# Nanobody substitutions against a bS18 acetyltransferase

The target was the [ribosomal protein bS18]-alanine N-acetyltransferase from Leeia, possibly a single domain of it. The site spanned a helical patch, several strands and their neighboring loops, combining aromatic and charged side chains.

Target sequence: MSTPQIQRLGQHDLDALVELDAAAGPWPWNRNQFQGSLELGDRVYGYVQDGELLAFAIIQPVLDEASLLNIAVAASQQGQGIARTFLRSLLTTLAAEGIHKVFLEVRASNQPARALYTRLGFQSAGVRRNYYPIHGGREDADCMVLQLEAA

Starting nanobody (VHH): QVQLQESGGGLVQAGDSLRLSCTTSGSTSRINIVGWFRQAPGEEREFGASIDRFGDTEYADSVKGRFTISRDNAKNTVYLQMNSLKAEDTAVYYCAADRFLGALLPDNVDYWGQGTQVTVSS

A model of the two together, with the target as the first chain:
């Protein structure tokens, strides 16, 4: 059993990304969004163990800042603390690459994700009302920010 | 810094068409959604239409079927084609942009243009 490692993903990983996200939760990105991120130069990271994709994250870098646009853990791997381990390692990688600030948005109702981000040092920086669709309406997003220490 | 410059407003008659342009400059790689709001005198700004970095569009019910939003990435320009204009479409039209994906709402717009007047005479 090897230690999972972060690696960059590319166009050949498109099918795997779409399948993982569709199975991981109720609000998956569609194929056009993944294809767009790959084409627009976003950094797509995989968390890989023995050739298996355990999780992915999509990072949009702008100068020395970045936005975490999407993150998901494979359905079979959920509940194992993988999101925390992966995101901690990813933040270290981003700091080593010169990123000093990371932004994200998260559904107001997604308490587990918000708690995870808070434990990693993210702080709420505002609310975007009615940002996300839900069944029969919309819900707010919590906008969170993390300052990264220089590596 | 991102700057938004609207153009294409003017005075037209009901039933006419008009095309607005919004050109973005500065750190445009931060922009993930661009759209249009409008504000009639004495009213609050209301959402009209938006287009995100992936080309996905959204329209307010009041303009669906009459307005079309589109984008020319080479020119960093977003267009609003307004057909079958009505007196009720009279407003200042504002370009809006945001660095996050999702709904473009007045309270979460990162950047606003200065506005362009559209007047539709009946």
């Amino acid at each position: 059993m090897s230690t999972p490692q972060i690696q960059r993903l590319g166009q050949h990983d498109l099918d795997a990304l779409v399948e993982l996200d569709a199975a991981a939760g109720p609000w998956p990105w569609n194929r056009n969004q993944f294809q767009g991120s790959l084409e627009l130069g976003d950094r797509v990271y995989g968390y890989v163990q023995d050739g298996e994709l355990l999780a992915f994250a999509i990072i949009q870098p702008v100068l020395d800042e970045a936005s975490l646009l999407n993150i998901a853990v494979a359905a079979s791997q959920q509940g194992q603390g993988i999101a925390r381990t992966f995101l901690r390692s990813l933040l270290t990688t981003l700091a080593a690459e010169g990123i000093h600030k990371v932004f994200l948005e998260v559904r107001a109702s997604n308490q587990p994700a918000r708690a995870l981000y808070t434990r990693l040092g993210f702080q709420s920086a505002g609310v975007r009302r009615n940002y996300y669709p839900i069944h029969g309406g919309r819900e707010d997003a919590d906008c969170m920010v993390l300052q990264l220490e220089a590596a | 810094q991102v700057q938004l410059q609207e153009s294409g407003g003017g005075l037209v008659q009901a039933g006419d068409s008009l095309r607005l342009s919004c050109t973005t400059s500065g750190s445009t790689s931060r922009i993930n959604i661009v759209g249009w709001f409008r504000q009639a005198p004495g009213e609050e700004r209301e959402f009209g239409a938006s287009i995100d970095r992936f080309g996905d569009t959204e329209y307010a019910d009041s303009v669906k079927g009459r307005f079309t939003i589109s984008r020319d990435n080479a020119k960093n320009t977003v267009y609003l084609q307004m057909n079958s204009l009505k007196a009720e479409d009279t407003a200042v039209y504002y370009c809006a942009a945001d660095r996050f994906l999702g709904a473009l709402l007045p309270d979460n717009v990162d950047y606003w243009g200065q506005g362009t007047q559209v007047t539709v005479s009946s």

Every structure and binding outcome here was computed by a model, not measured. Numbering is sequential along each chain, with no antibody scheme. Each round was compared with the parent, the best design up to that point.

## The CDR2 and CDR3 contacts

Round 1 paired F54L with L105H and scored far below the parent. The binder's Phe54 had rested against target Trp29, Gln33, Gly36 and Leu40, and its Leu105 against target Asn130. The variant could not be placed reliably. Leucine may have covered the helical patch less well than a ring, but neither substitution was tested alone.

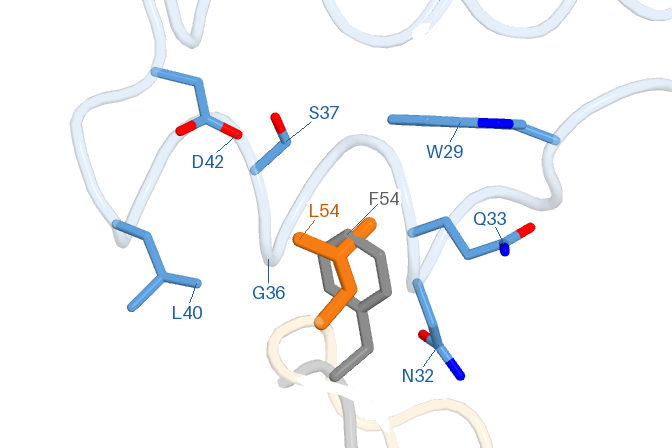
F54L near target Trp29, Gln33, Gly36 and Leu40, with the old side chain gray, the new one orange and target residues blue. Each close-up shows one of several predicted models, with close polar atoms joined by dashes; a bond that most other predictions lack is treated as absent in the text.

In round 2, F100Y with N108K underperformed in silico. Tyr100 kept the old ring's contacts with target Glu105, Arg128 and Tyr131 but lost Phe103. Lys108 retained a backbone hydrogen bond to target Arg128 without packing against it, and like-charge repulsion may have contributed.

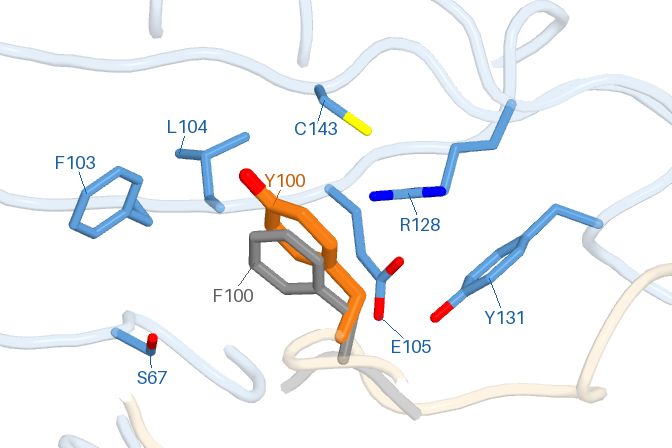
F100Y beside target Phe103, Glu105, Arg128 and Tyr131.

L101I, in round 3, left predicted affinity about level, so the parent stayed. Both residues made a backbone hydrogen bond to target Tyr131, which plausibly depended little on side-chain branching.

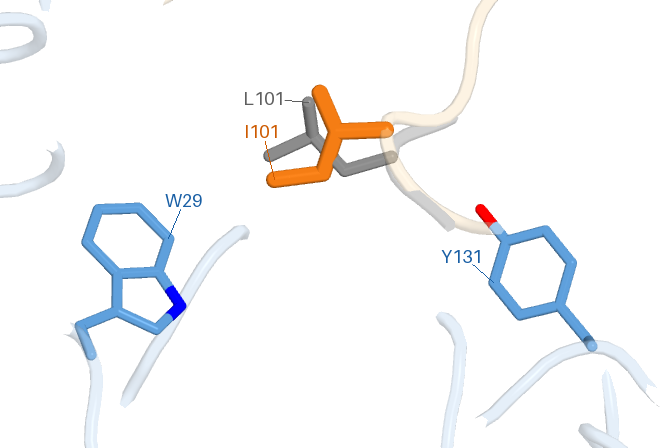
L101I with target Trp29 and Tyr131.

## CDR1 and neighboring loops

Round 4 tried R30Y, which scored about the same and was not kept. Tyrosine still lay against target Val62 but gave up arginine's salt bridge to Glu65, suggesting that this charge pair was dispensable.

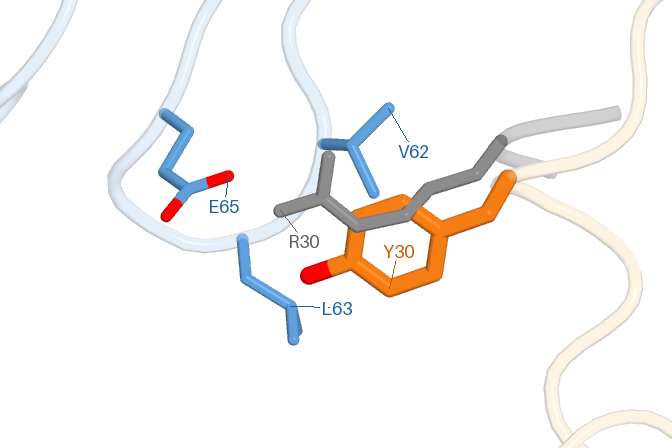
R30Y near target Val62 and Glu65.

With L101M and N108R in round 5, the modelled interface deteriorated. The parent's backbone hydrogen bonds from these positions went to target Tyr131 and Arg128, while the variant had no dependable pose. Another positive charge near Arg128 was a possible cause, though methionine's part remained unknown.

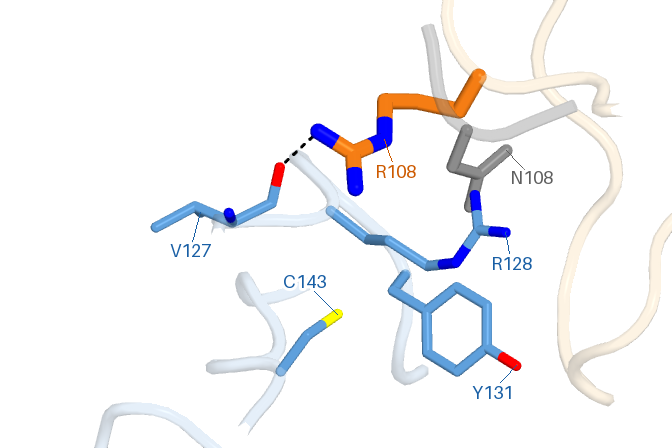
N108R beside target Val127, Arg128 and Tyr131.

Round 6, S29F, made no appreciable difference in silico and was dropped. Serine had only grazed target Gln60 and Val62, whereas phenylalanine packed against Val62 and made a backbone hydrogen bond to Gln60. The contacts did not explain the lack of gain.

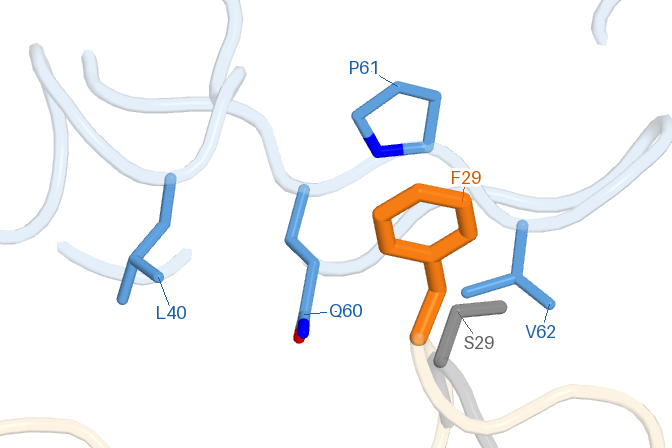
S29F near target Gln60 and Val62.

R53P made the round 7 design far less likely to bind, by the model. The binder's Arg53 had leaned on target Leu40 and formed a salt bridge with Asp42. Proline offers neither that reach nor that charge and may also have distorted CDR2. No reliable pose emerged.

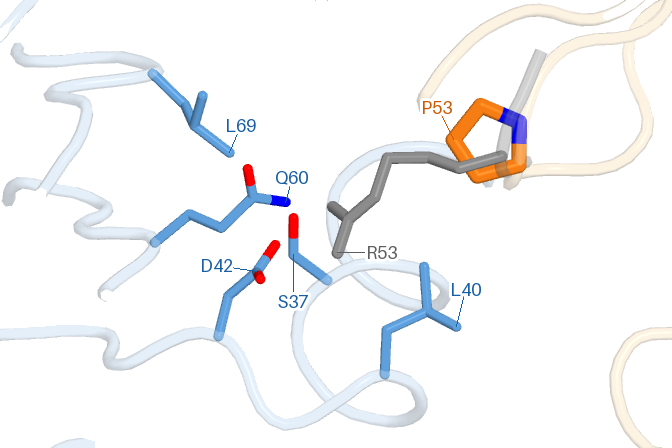
R53P with target Leu40 and Asp42.

## Around the target's Trp29 and Asn30

In round 8, G102Y outperformed the parent in silico and replaced it. Glycine had only brushed target Tyr131. Tyrosine packed against Tyr131 and Tyr132, made a backbone hydrogen bond to Tyr131 and hydrogen-bonded to Trp29. A ring with a polar tip apparently suited this aromatic cluster, even though the binder's Ala103 lost its backbone bond to Tyr131.

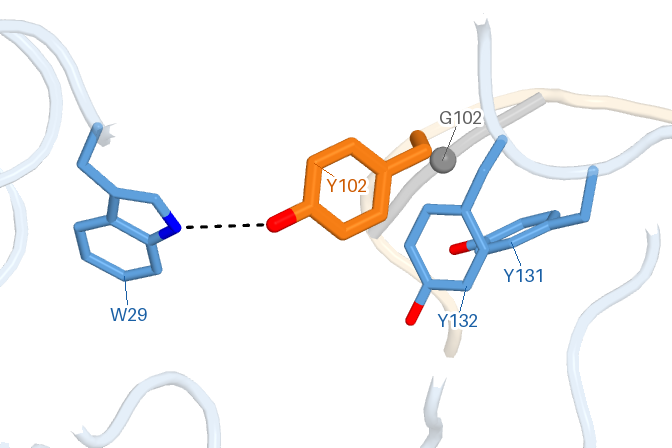
G102Y among target Trp29, Tyr131 and Tyr132.

Round 9 combined R30G and D56E, and predicted affinity increased, so both were carried forward. Gly30 surrendered packing on target Val62 and Phe103 and the salt bridge to Glu65. Glu56, one carbon longer than the loosely engaged aspartate, gained a hydrogen bond to target Asn30. That reach may have helped, but the two effects were not separated.

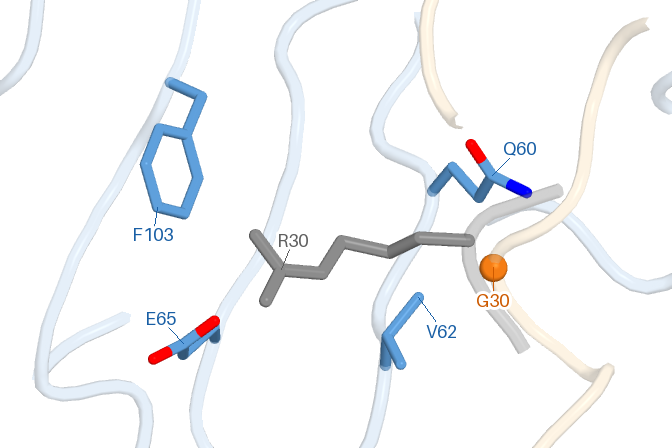
R30G near target Gln60, Val62, Glu65 and Phe103.

## CDR3 along the target's Arg128 to Pro133

R99D with L105I scored below the parent in round 10. In that parent, Arg99 formed a salt bridge with target Glu65, and Leu105 packed against Arg128 and Tyr131. Asp99 held no lasting contact and Ile105 only skimmed target Arg129 and Asn130, so either loss could have mattered.

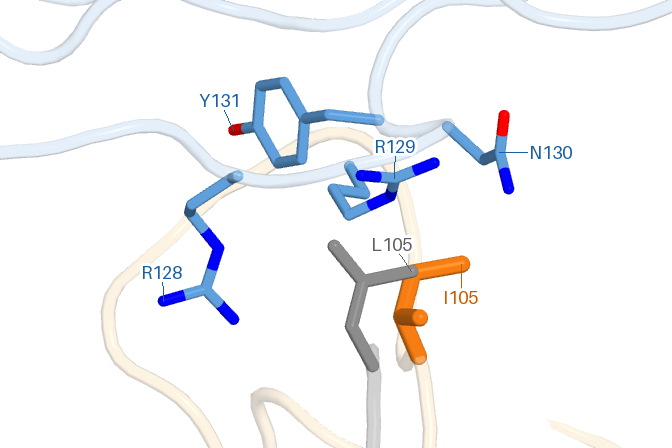
L105I beside target Arg128, Arg129, Asn130 and Tyr131.

Round 11 tested L105Y alone, and the modelled interface deteriorated. Tyrosine packed against target Asn130 and hydrogen-bonded to its backbone, but abandoned leucine's contacts with Arg128 and Tyr131. The larger ring may have fitted this spot poorly.

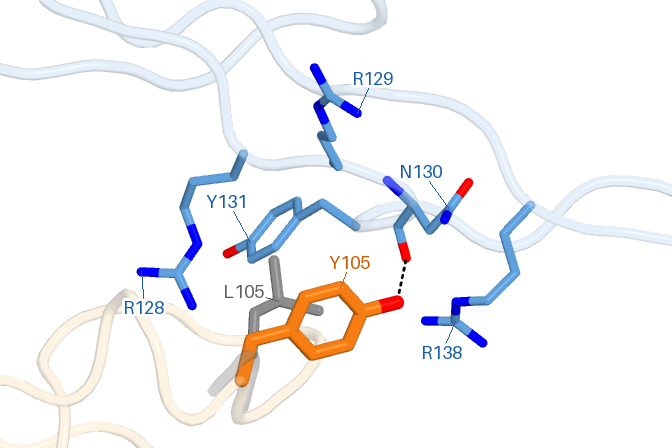
L105Y near target Arg128, Asn130 and Tyr131.

F100G, in round 12, scored above the parent and was kept. Phenylalanine had packed against target Glu105, Arg128, Tyr131 and Cys143, while glycine made only glancing contact with the first three. Lost packing did not explain the gain, though the ring may have been crowding charged groups or constraining the loop.

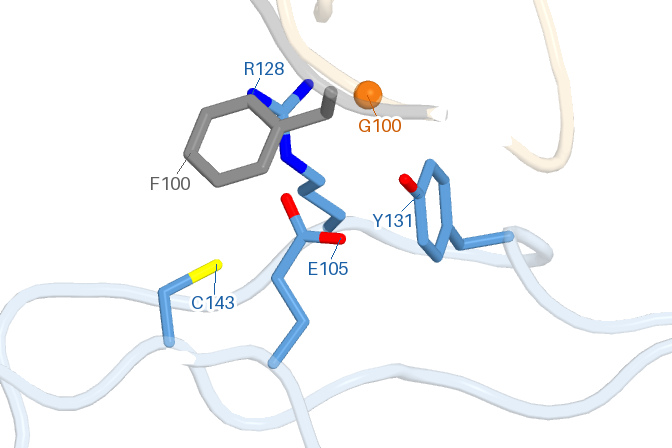
F100G with target Glu105, Arg128, Tyr131 and Cys143.

In round 13, Y102L and N108W sharply decreased predicted affinity. Leu102 still touched target Tyr131 and Tyr132 but lost Pro133 and the hydrogen bond to Trp29. Trp108 spread beyond asparagine's contact with Arg128 onto target Gly126 and Val127, bonding to the latter's backbone. Either the missing tyrosine or the added bulk could have been responsible.

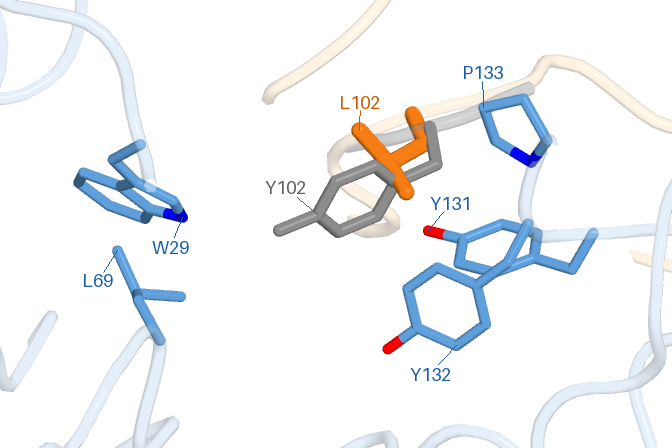
Y102L among target Trp29, Tyr131, Tyr132 and Pro133.

Round 14 brought E56N and Y102G, which underperformed by a wide margin in silico. Asn56 lost the hydrogen bond to target Asn30. Gly102 made a backbone bond to target Tyr131, but the ring packing and the bond to Trp29 were gone. The binder's Phe54 also slipped off target Leu40. This fitted the value of Tyr102 seen in round 8, without isolating it.

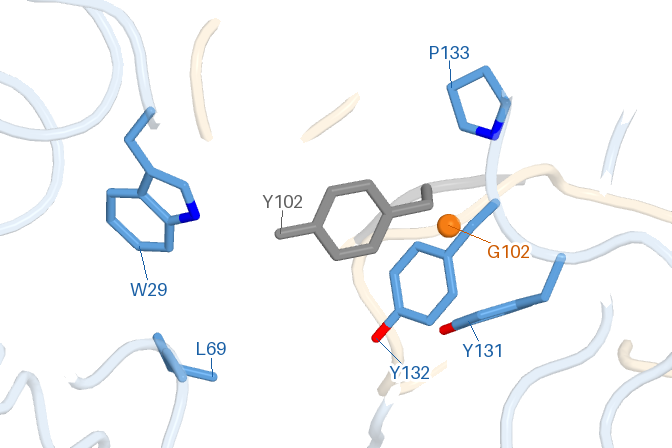
Y102G with target Trp29, Tyr131, Tyr132 and Pro133.

With L105N and N108D in round 15, the modelled interface improved and both were kept. Leu105 was by then only loosely in contact, whereas Asn105 hydrogen-bonded to the backbone of target Arg129. Asp108 preserved the packing on target Arg128 and added a salt bridge. Charge complementarity would fit the poorer designs carrying lysine or arginine there, but every substitution at 108 came with a partner.

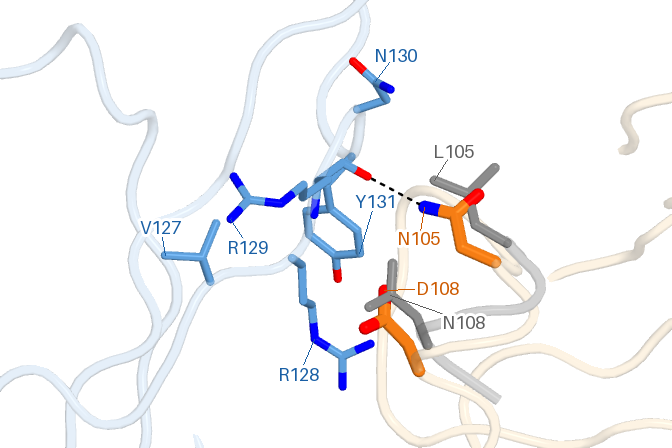
N108D and L105N beside target Arg128, Arg129, Asn130 and Tyr131.

## The whole interface

The round 15 design was the best overall, carrying R30G, D56E, F100G, G102Y, L105N and N108D. It scored far above the start in silico, with a confidently predicted interface.

Final nanobody: QVQLQESGGGLVQAGDSLRLSCTTSGSTSGINIVGWFRQAPGEEREFGASIDRFGETEYADSVKGRFTISRDNAKNTVYLQMNSLKAEDTAVYYCAADRGLYALNPDDVDYWGQGTQVTVSS

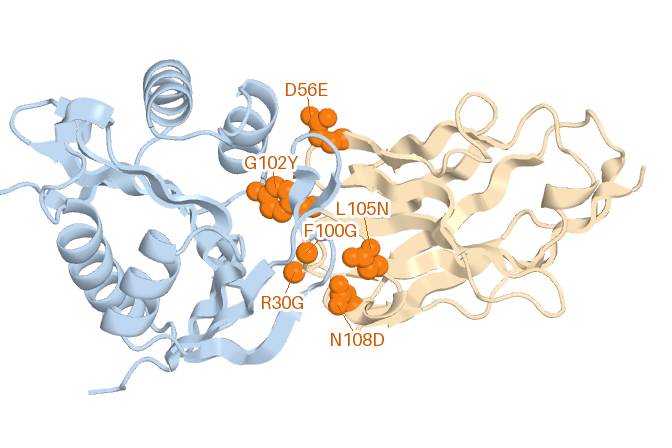
The final complex, with the target pale blue, the binder pale orange and side chains that differ from the start as orange spheres.

The predictions favored tyrosine at binder position 102, set against target Tyr131, Tyr132 and Pro133 and bonded to Trp29, with glycine at 100. In CDR2 they favored keeping Arg53 against target Leu40 and Asp42 and, less certainly, Phe54 on the helical patch.

The best model also met the target's arginines with acids: binder Asp98 and Asp108 at Arg128, and Glu58 at Arg138. Binder Glu56 and Asn105 supplied hydrogen bonds, although their benefit, like that of Asp108, was seen only in pairs. In CDR1, Ser29 and Asn32 bonded to target Gln60, and aromatic residues at 29 or 30 brought no predicted gain.

The predictions argued against proline at binder position 53, tyrosine at 105 and a phenyl ring at 100. More tentatively, they disfavored replacing Tyr102, removing Arg99, or putting a positive or bulky side chain at 108.